Design review of a minibinder against an LprI-like domain protein

The target is the lysozyme inhibitor LprI-like N-terminal domain-containing protein from Phyllobacteriaceae.

Target sequence: MPKLRATLPIMAILMIAGATGTATAQDCNDAPTQAEMTECVAKAYEEADRKLNESYGKVTSRLSDLPEVKTRLTKAQRAWISFRDAECEFSNAQAGGGTLYATLINQCLTDMTNQRIEALEGFLQCEEGDISCPVPRD

Starting binder sequence: SEEEEMKEILSEALDELVEELRRVYGRPVSPEKREELRRVLHRNVELNLPIQKANFSNLLGELGIAKSSEEAFEFFDRLVEIAEEVQERRRQ

Predicted complex (target, then binder):
Amino acid sequence: MPKLRATLPIMAILMIAGATGTATAQDCNDAPTQAEMTECVAKAYEEADRKLNESYGKVTSRLSDLPEVKTRLTKAQRAWISFRDAECEFSNAQAGGGTLYATLINQCLTDMTNQRIEALEGFLQCEEGDISCPVPRD
Amino acid sequence: SEEEEMKEILSEALDELVEELRRVYGRPVSPEKREELRRVLHRNVELNLPIQKANFSNLLGELGIAKSSEEAFEFFDRLVEIAEEVQERRRQ
Repeated sequence: MPKLRATLPIMAILMIAGATGTATAQDCNDAPTQAEMTECVAKAYEEADRKLNESYGKVTSRLSDLPEVKTRLTKAQRAWISFRDAECEFSNAQAGGGTLYATLINQCLTDMTNQRIEALEGFLQCEEGDISCPVPRD
Repeated sequence: SEEEEMKEILSEALDELVEELRRVYGRPVSPEKREELRRVLHRNVELNLPIQKANFSNLLGELGIAKSSEEAFEFFDRLVEIAEEVQERRRQ
């Protein structure tokens, strides 16, 4: 009788509240006006974008002697940028045309960009001889 | 080089956008602001990345060229259209 499964689930909320992702966007939520909030989130995205380009540059620099691998990275990064932008437009579609849209777009872009930074920085930390990592040590 | 050609295409497209902003929208763009926009576009080319809507649009707002986020997005879409036209003209 295979009917014991119903209890497994209380997925129980191990709300490991992955709370970790709440960084710079919360500071902007304290802005006293919408104009100041919009400026704040644009600056937060600008900083995330600067860090992304730094991390991307470090990875491409390590691939200077591996041009085919570098080409694959560039293709992946271009695809990721397109995905990030489309995802943020999709997930905030209900706000489109409203006064908060730019704020929500920049917050979404910042969050996704921070995740990509972690992935790129991970490639810089590969151990020597790890065949699952395409990025050589210096 | 491909990098230099793309920089030339984007510079020409930016110059055409700036003229359209002046002529059609009554929105002159100072040489200093034009250069800031050019640097953002050229940085993406140097990284071999596409020009990006948010970066350009946010700068248009910061520089006071676009009066809303919607207008900034419209101007970016127009830049892309002009760049495609410039690129096509260079192929002929």

Every structure and every effect on binding described here is computed, and none has been measured.

Round 1 makes four replacements in the starting binder, the first parent: L47Y, N48D, A54Q and N58G. Binder L47 rests on target N53, and binder N48 touches target T74 and makes a backbone hydrogen bond to target R78. Binder A54 lies against target Y45, while binder N58 touches target A42 and hydrogen-bonds to target N106. Modelled in complex with the target, the variant is seemingly a far weaker binder. It has no reliable placement, and the loss cannot be assigned to any one replacement.

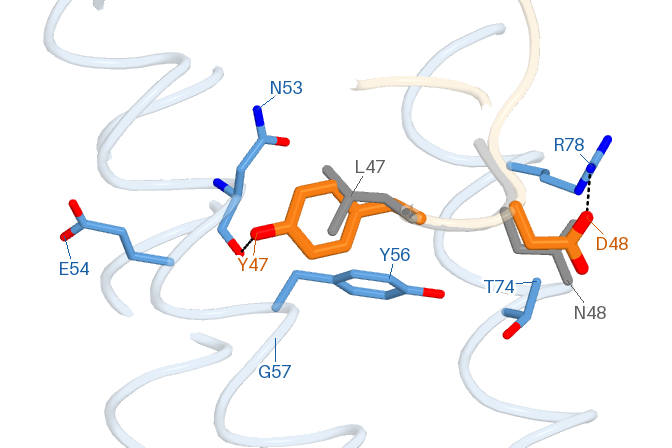
L47Y and N48D near target N53, T74 and R78, with old side chains in gray, new ones in orange and target residues in blue. Only one of the repeated predictions is pictured each time, with dashes for its possible hydrogen bonds; a bond that most other predictions lack is treated as absent in the text.

Round 2 tries Q52T in the binder loop between helices 2 and 3, where the glutamine lies against target I81 and hydrogen-bonds to target R84. Carrying Q52T, the binder forms a predicted interaction far weaker than the parent's. No dependable complex emerges. Threonine is shorter and branches near the backbone, so it probably cannot reach the arginine.

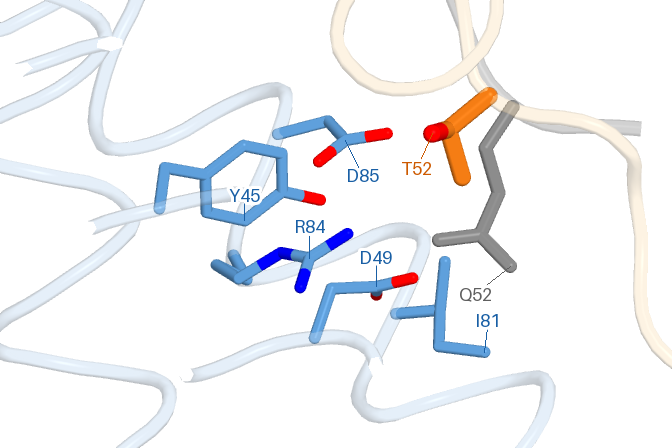
Q52T with target I81, R84 and D85.

Round 3 makes L49A in the same loop, where the leucine nestles among target Y56, Q77 and I81. With L49A, the binder is predicted to hold the target far less tightly. Its bound position is uncertain, but a lone methyl group would likely leave this largely nonpolar patch uncovered.

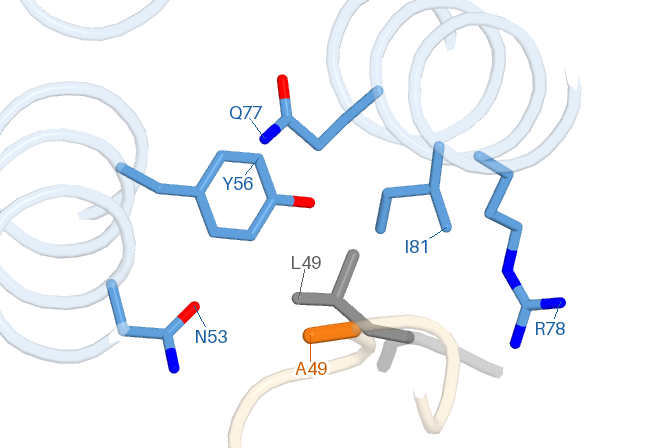
L49A laid onto the parent's pose, with target Y56, Q77 and I81.

Round 4 tests L47A in binder helix 2, at the leucine that rests on target N53. Basically, L47A pushes predicted binding sharply downward. There is no trustworthy pose from which to read new contacts. Alanine may be too small to support this edge of the interface.

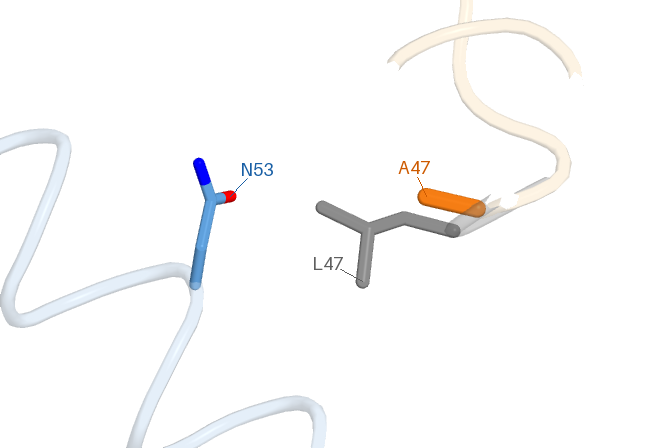
L47A beside target N53.

Round 5 makes N55S in binder helix 3, where the asparagine hydrogen-bonds to target Y45 and D49. The call for N55S is that predicted binding is down. The binder shifts, and serine keeps the bond to target D49 but not the one to target Y45. This suggests that the tyrosine is the more valuable partner.

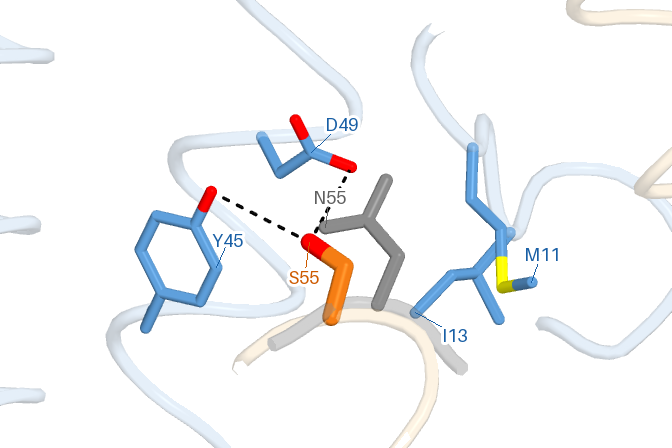
N55S with target Y45 and D49, the parent laid onto the new pose.

Round 6 tries N55T, again replacing the asparagine that links target Y45 and D49. The variant is expected to bind less tightly than the parent. It cannot be placed with confidence, so the reason is tentative: threonine's hydroxyl may not reproduce the reach and geometry of the amide.

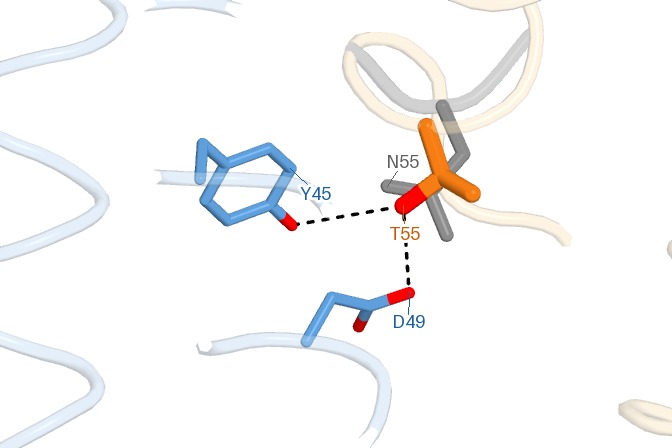
N55T with target Y45 and D49.

Round 7 makes A54W in binder helix 3, where the alanine touches target Y45. In the modelled complex, the variant is seemingly a stronger binder. Tryptophan lies against target D85, Y101, I105 and L109 and hydrogen-bonds to target E89, although binder F73 loses touch with target Y101. The large ring probably fills space that alanine leaves empty, covering nonpolar surface while offering its NH to the carboxylate. The A54W variant becomes the parent.

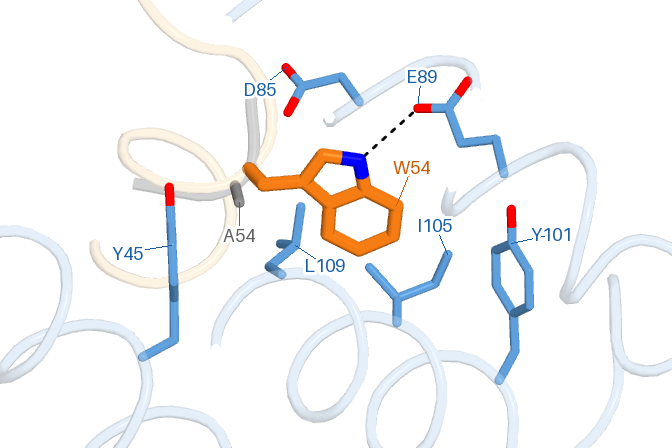
A54W among target Y45, D85, E89, Y101, I105 and L109.

Round 8 combines L47N, L49F, W54Y and E62K. Binder L47 touches target N53, binder L49 sits among target Y56, Q77 and I81, and binder W54 has the contacts just described. Binder E62 forms a salt bridge with target K43 but also lies near the like charge of target E46. Carrying these replacements, the binder forms a predicted interaction stronger than the parent's.

Binder N47 only grazes target T74, and binder F49 keeps the leucine's partners. Binder Y54 contacts target D85, E89, I105 and L109 and still hydrogen-bonds to that glutamate, while binder K62 forms a salt bridge with target E46. Elsewhere, binder E70 meets target G98 and binder F73 regains target Y101, but binder K53 loses its salt bridge to target E89. Turning repulsion into attraction and adding a broader ring to the loop may both help, though no single replacement can be credited. All four pass into the new parent.

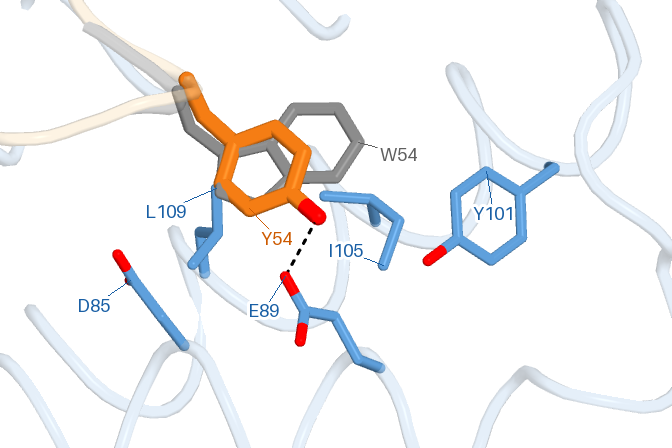
W54Y among target D85, E89, Y101, I105 and L109.

Round 9 combines P50R, Q52P, E70A and F73M. In the binder loop, P50 rests on target R78 and I81, and Q52 engages target I81 and R84. In binder helix 4, E70 touches target G98 and F73 touches target Y101. With these replacements, the modelled binder appears to hold the target far less tightly. The pose moves, binder R50 sits against the like charge of target R78, and the other replaced positions make no lasting contact. Binder N48 and N55 lose hydrogen bonds and binder K62 loses its salt bridge, although binder N47 and K53 gain contacts. Charge repulsion and the missing glutamine are plausible causes, but they cannot be separated from the other changes.

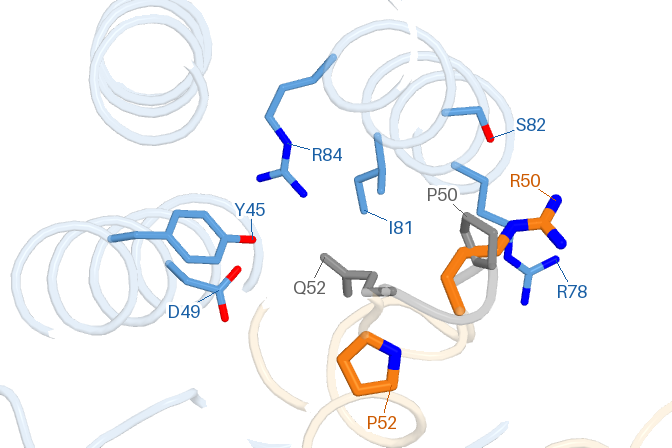
P50R and Q52P with target R78, I81 and R84.

Round 10 makes P50V alone, at the proline lying against target R78 and I81. In short, P50V drives predicted binding far downward. Valine touches only target R78, and the binder shifts. New contacts form along the loop, but binder F49 leaves target Y56 and Q77, and binder N48 loses a hydrogen bond to target R78. Proline restricts the backbone, and here it probably holds its neighbours in position.

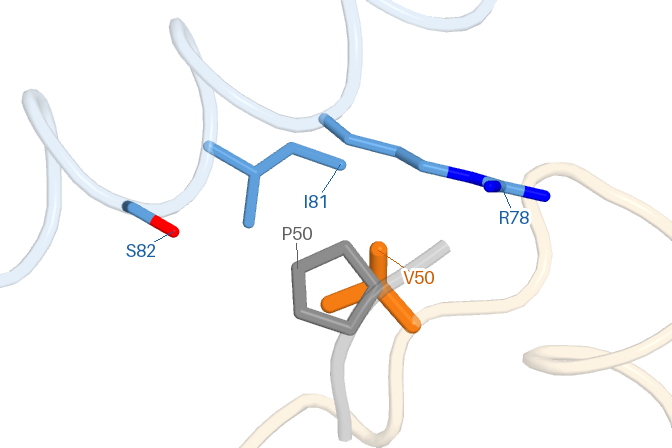
P50V with target R78, I81 and S82.

Round 11 tries P50S, changing the same contact with target R78 and I81. Here the call is that computed binding is down by a wide margin. Serine merely brushes both residues. Binder N47 gains hydrogen bonds to target N53 and Y56, but binder N48 loses its bonds to target R78 and binder F49 leaves target Y56. A small, flexible, polar residue seems to supply neither proline's packing surface nor its loop shape.

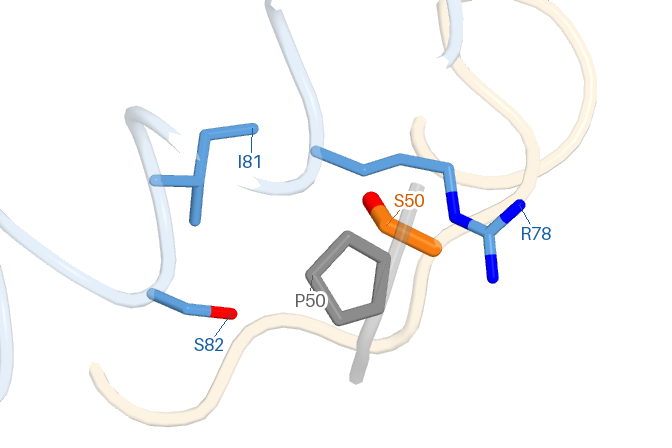
P50S with target R78, I81 and S82.

Round 12 makes F49M, replacing the ring that sits among target Y56, Q77 and I81. By prediction, the variant should bind less tightly than the parent. Methionine keeps those partners and adds target R78, while binder N48 loses a hydrogen bond to that arginine. A flexible chain may fit this patch less snugly than a flat ring, even though it reaches further across the target.

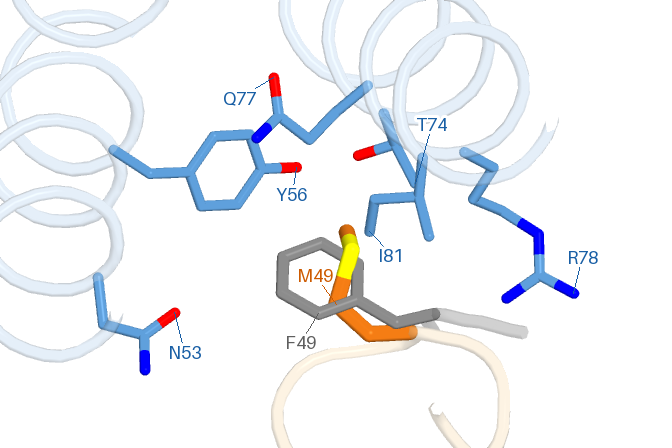
F49M among target Y56, Q77, R78 and I81.

Round 13 tests N47S, at a binder asparagine that only skims target T74. Modelled with the target, the variant is seemingly a weaker binder. Serine makes no persistent target contact, and so small a change in contacts does not explain the result.

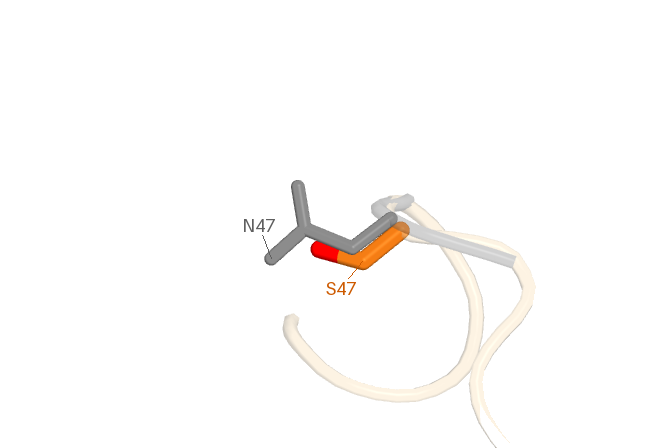
N47S, with no target residue near enough to be drawn.

Round 14 makes N55V. In the current parent, this asparagine both leans on target Y45 and hydrogen-bonds to it. Carrying N55V, the binder forms a computed interaction weaker than the parent's. Valine still touches the tyrosine, and binder R43 gains a salt bridge with target D49. Valine's side chain cannot hydrogen-bond, however, and that loss probably outweighs the gain.

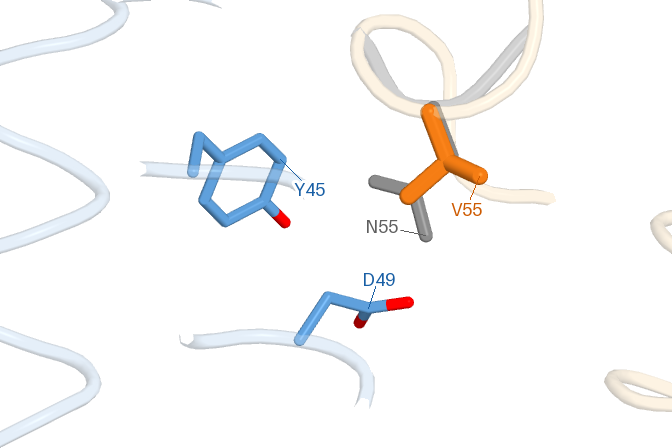
N55V with target Y45 and D49.

Round 15 tries P50M at the loop proline that meets target R78 and I81. With P50M, the binder is predicted to grip the target less tightly. Methionine keeps both contacts, and binder N47, N48 and K53 pick up others. Yet binder F49 leaves target Y56 and Q77, and binder N48 loses a hydrogen bond to target R78. The retained packing may explain why the drop is milder than with valine or serine, while the loop still appears to need proline's shape.

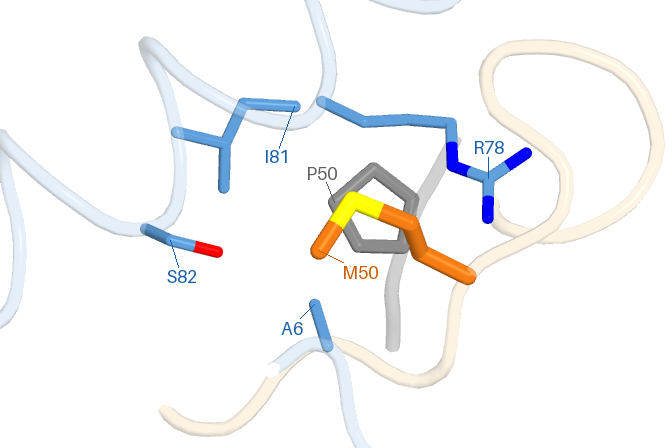
P50M with target R78, I81 and S82, the parent laid onto the new pose.

Round 16 makes N58A in binder helix 3, where the asparagine hydrogen-bonds to target N106. Put simply, N58A sends predicted binding steeply downward. No reliable bound arrangement is found. Alanine cannot pair with the target's amide, which suggests that this bond helps to locate the helix.

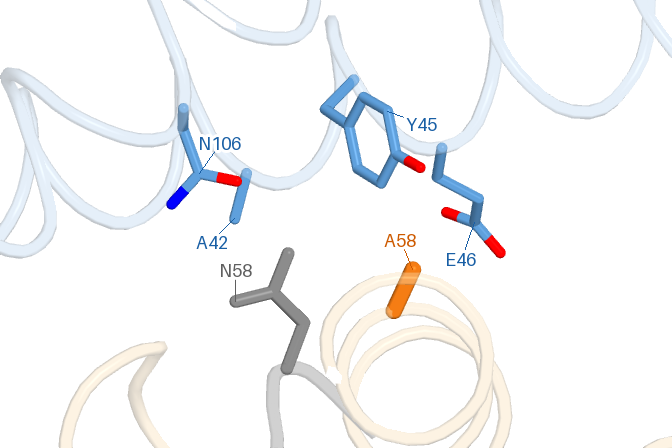
N58A with target A42, Y45, E46 and N106.

Round 17 tries N55Q, lengthening the side chain that touches and hydrogen-bonds to target Y45. The call for N55Q is that predicted binding is far down. Glutamine bonds to target D49 instead. At target R78, binder F49 gains a backbone hydrogen bond while binder N48 loses a hydrogen bond. The extra methylene probably carries the amide out of position for the tyrosine.

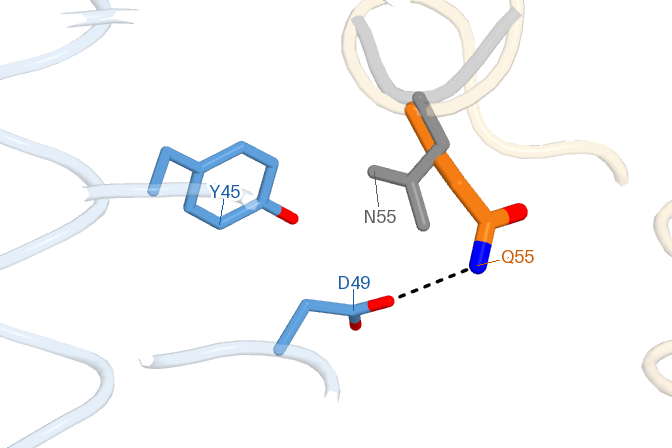
N55Q with target Y45 and D49.

The best design overall is the one from round 8. It differs from the start by L47N, L49F, A54Y and E62K, has a confidently modelled interface, and is predicted to bind far better than the starting binder.

Final binder sequence: SEEEEMKEILSEALDELVEELRRVYGRPVSPEKREELRRVLHRNVENNFPIQKYNFSNLLGKLGIAKSSEEAFEFFDRLVEIAEEVQERRRQ

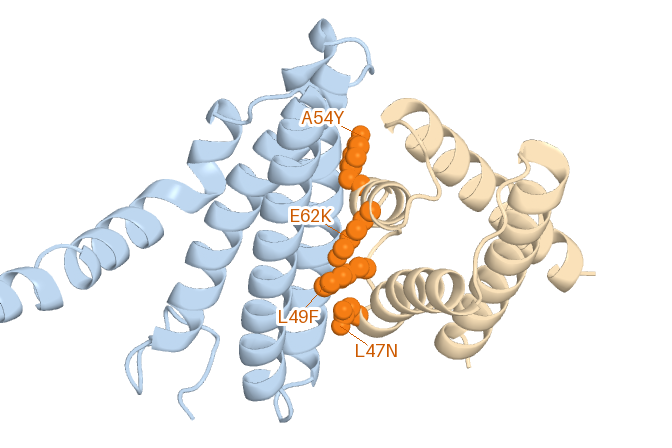
The whole final complex, with the target in pale blue, the binder in pale orange and the side chains that differ from the start as orange spheres.

The predictions favor a binder that meets this target mainly through the loop at positions 48 to 52 and the helix after it. In that loop, they favor N48 hydrogen-bonding to target R78, a bulky nonpolar residue at 49 against target Y56, Q77 and I81, proline at 50, and glutamine at 52 reaching target R84. Phenylalanine fares better than methionine at binder position 49, while the case for binder N48 rests on its contacts, since it is never replaced alone.

In binder helix 3, the predictions favor a large aromatic residue at 54 that covers target I105 and L109 and donates a hydrogen bond to target E89. Tryptophan there is the only replacement that helps in isolation, and tyrosine makes similar contacts. Asparagine is preferred at binder positions 55 and 58, bonding to target Y45 and N106 respectively. Lysine at binder position 62 complements target E46, though it is tested only in combination. The predictions argue against shrinking binder residues 47, 49, 52 or 58, against replacing the loop proline, and against even conservative changes at binder position 55 that give up the hydrogen bond to target Y45.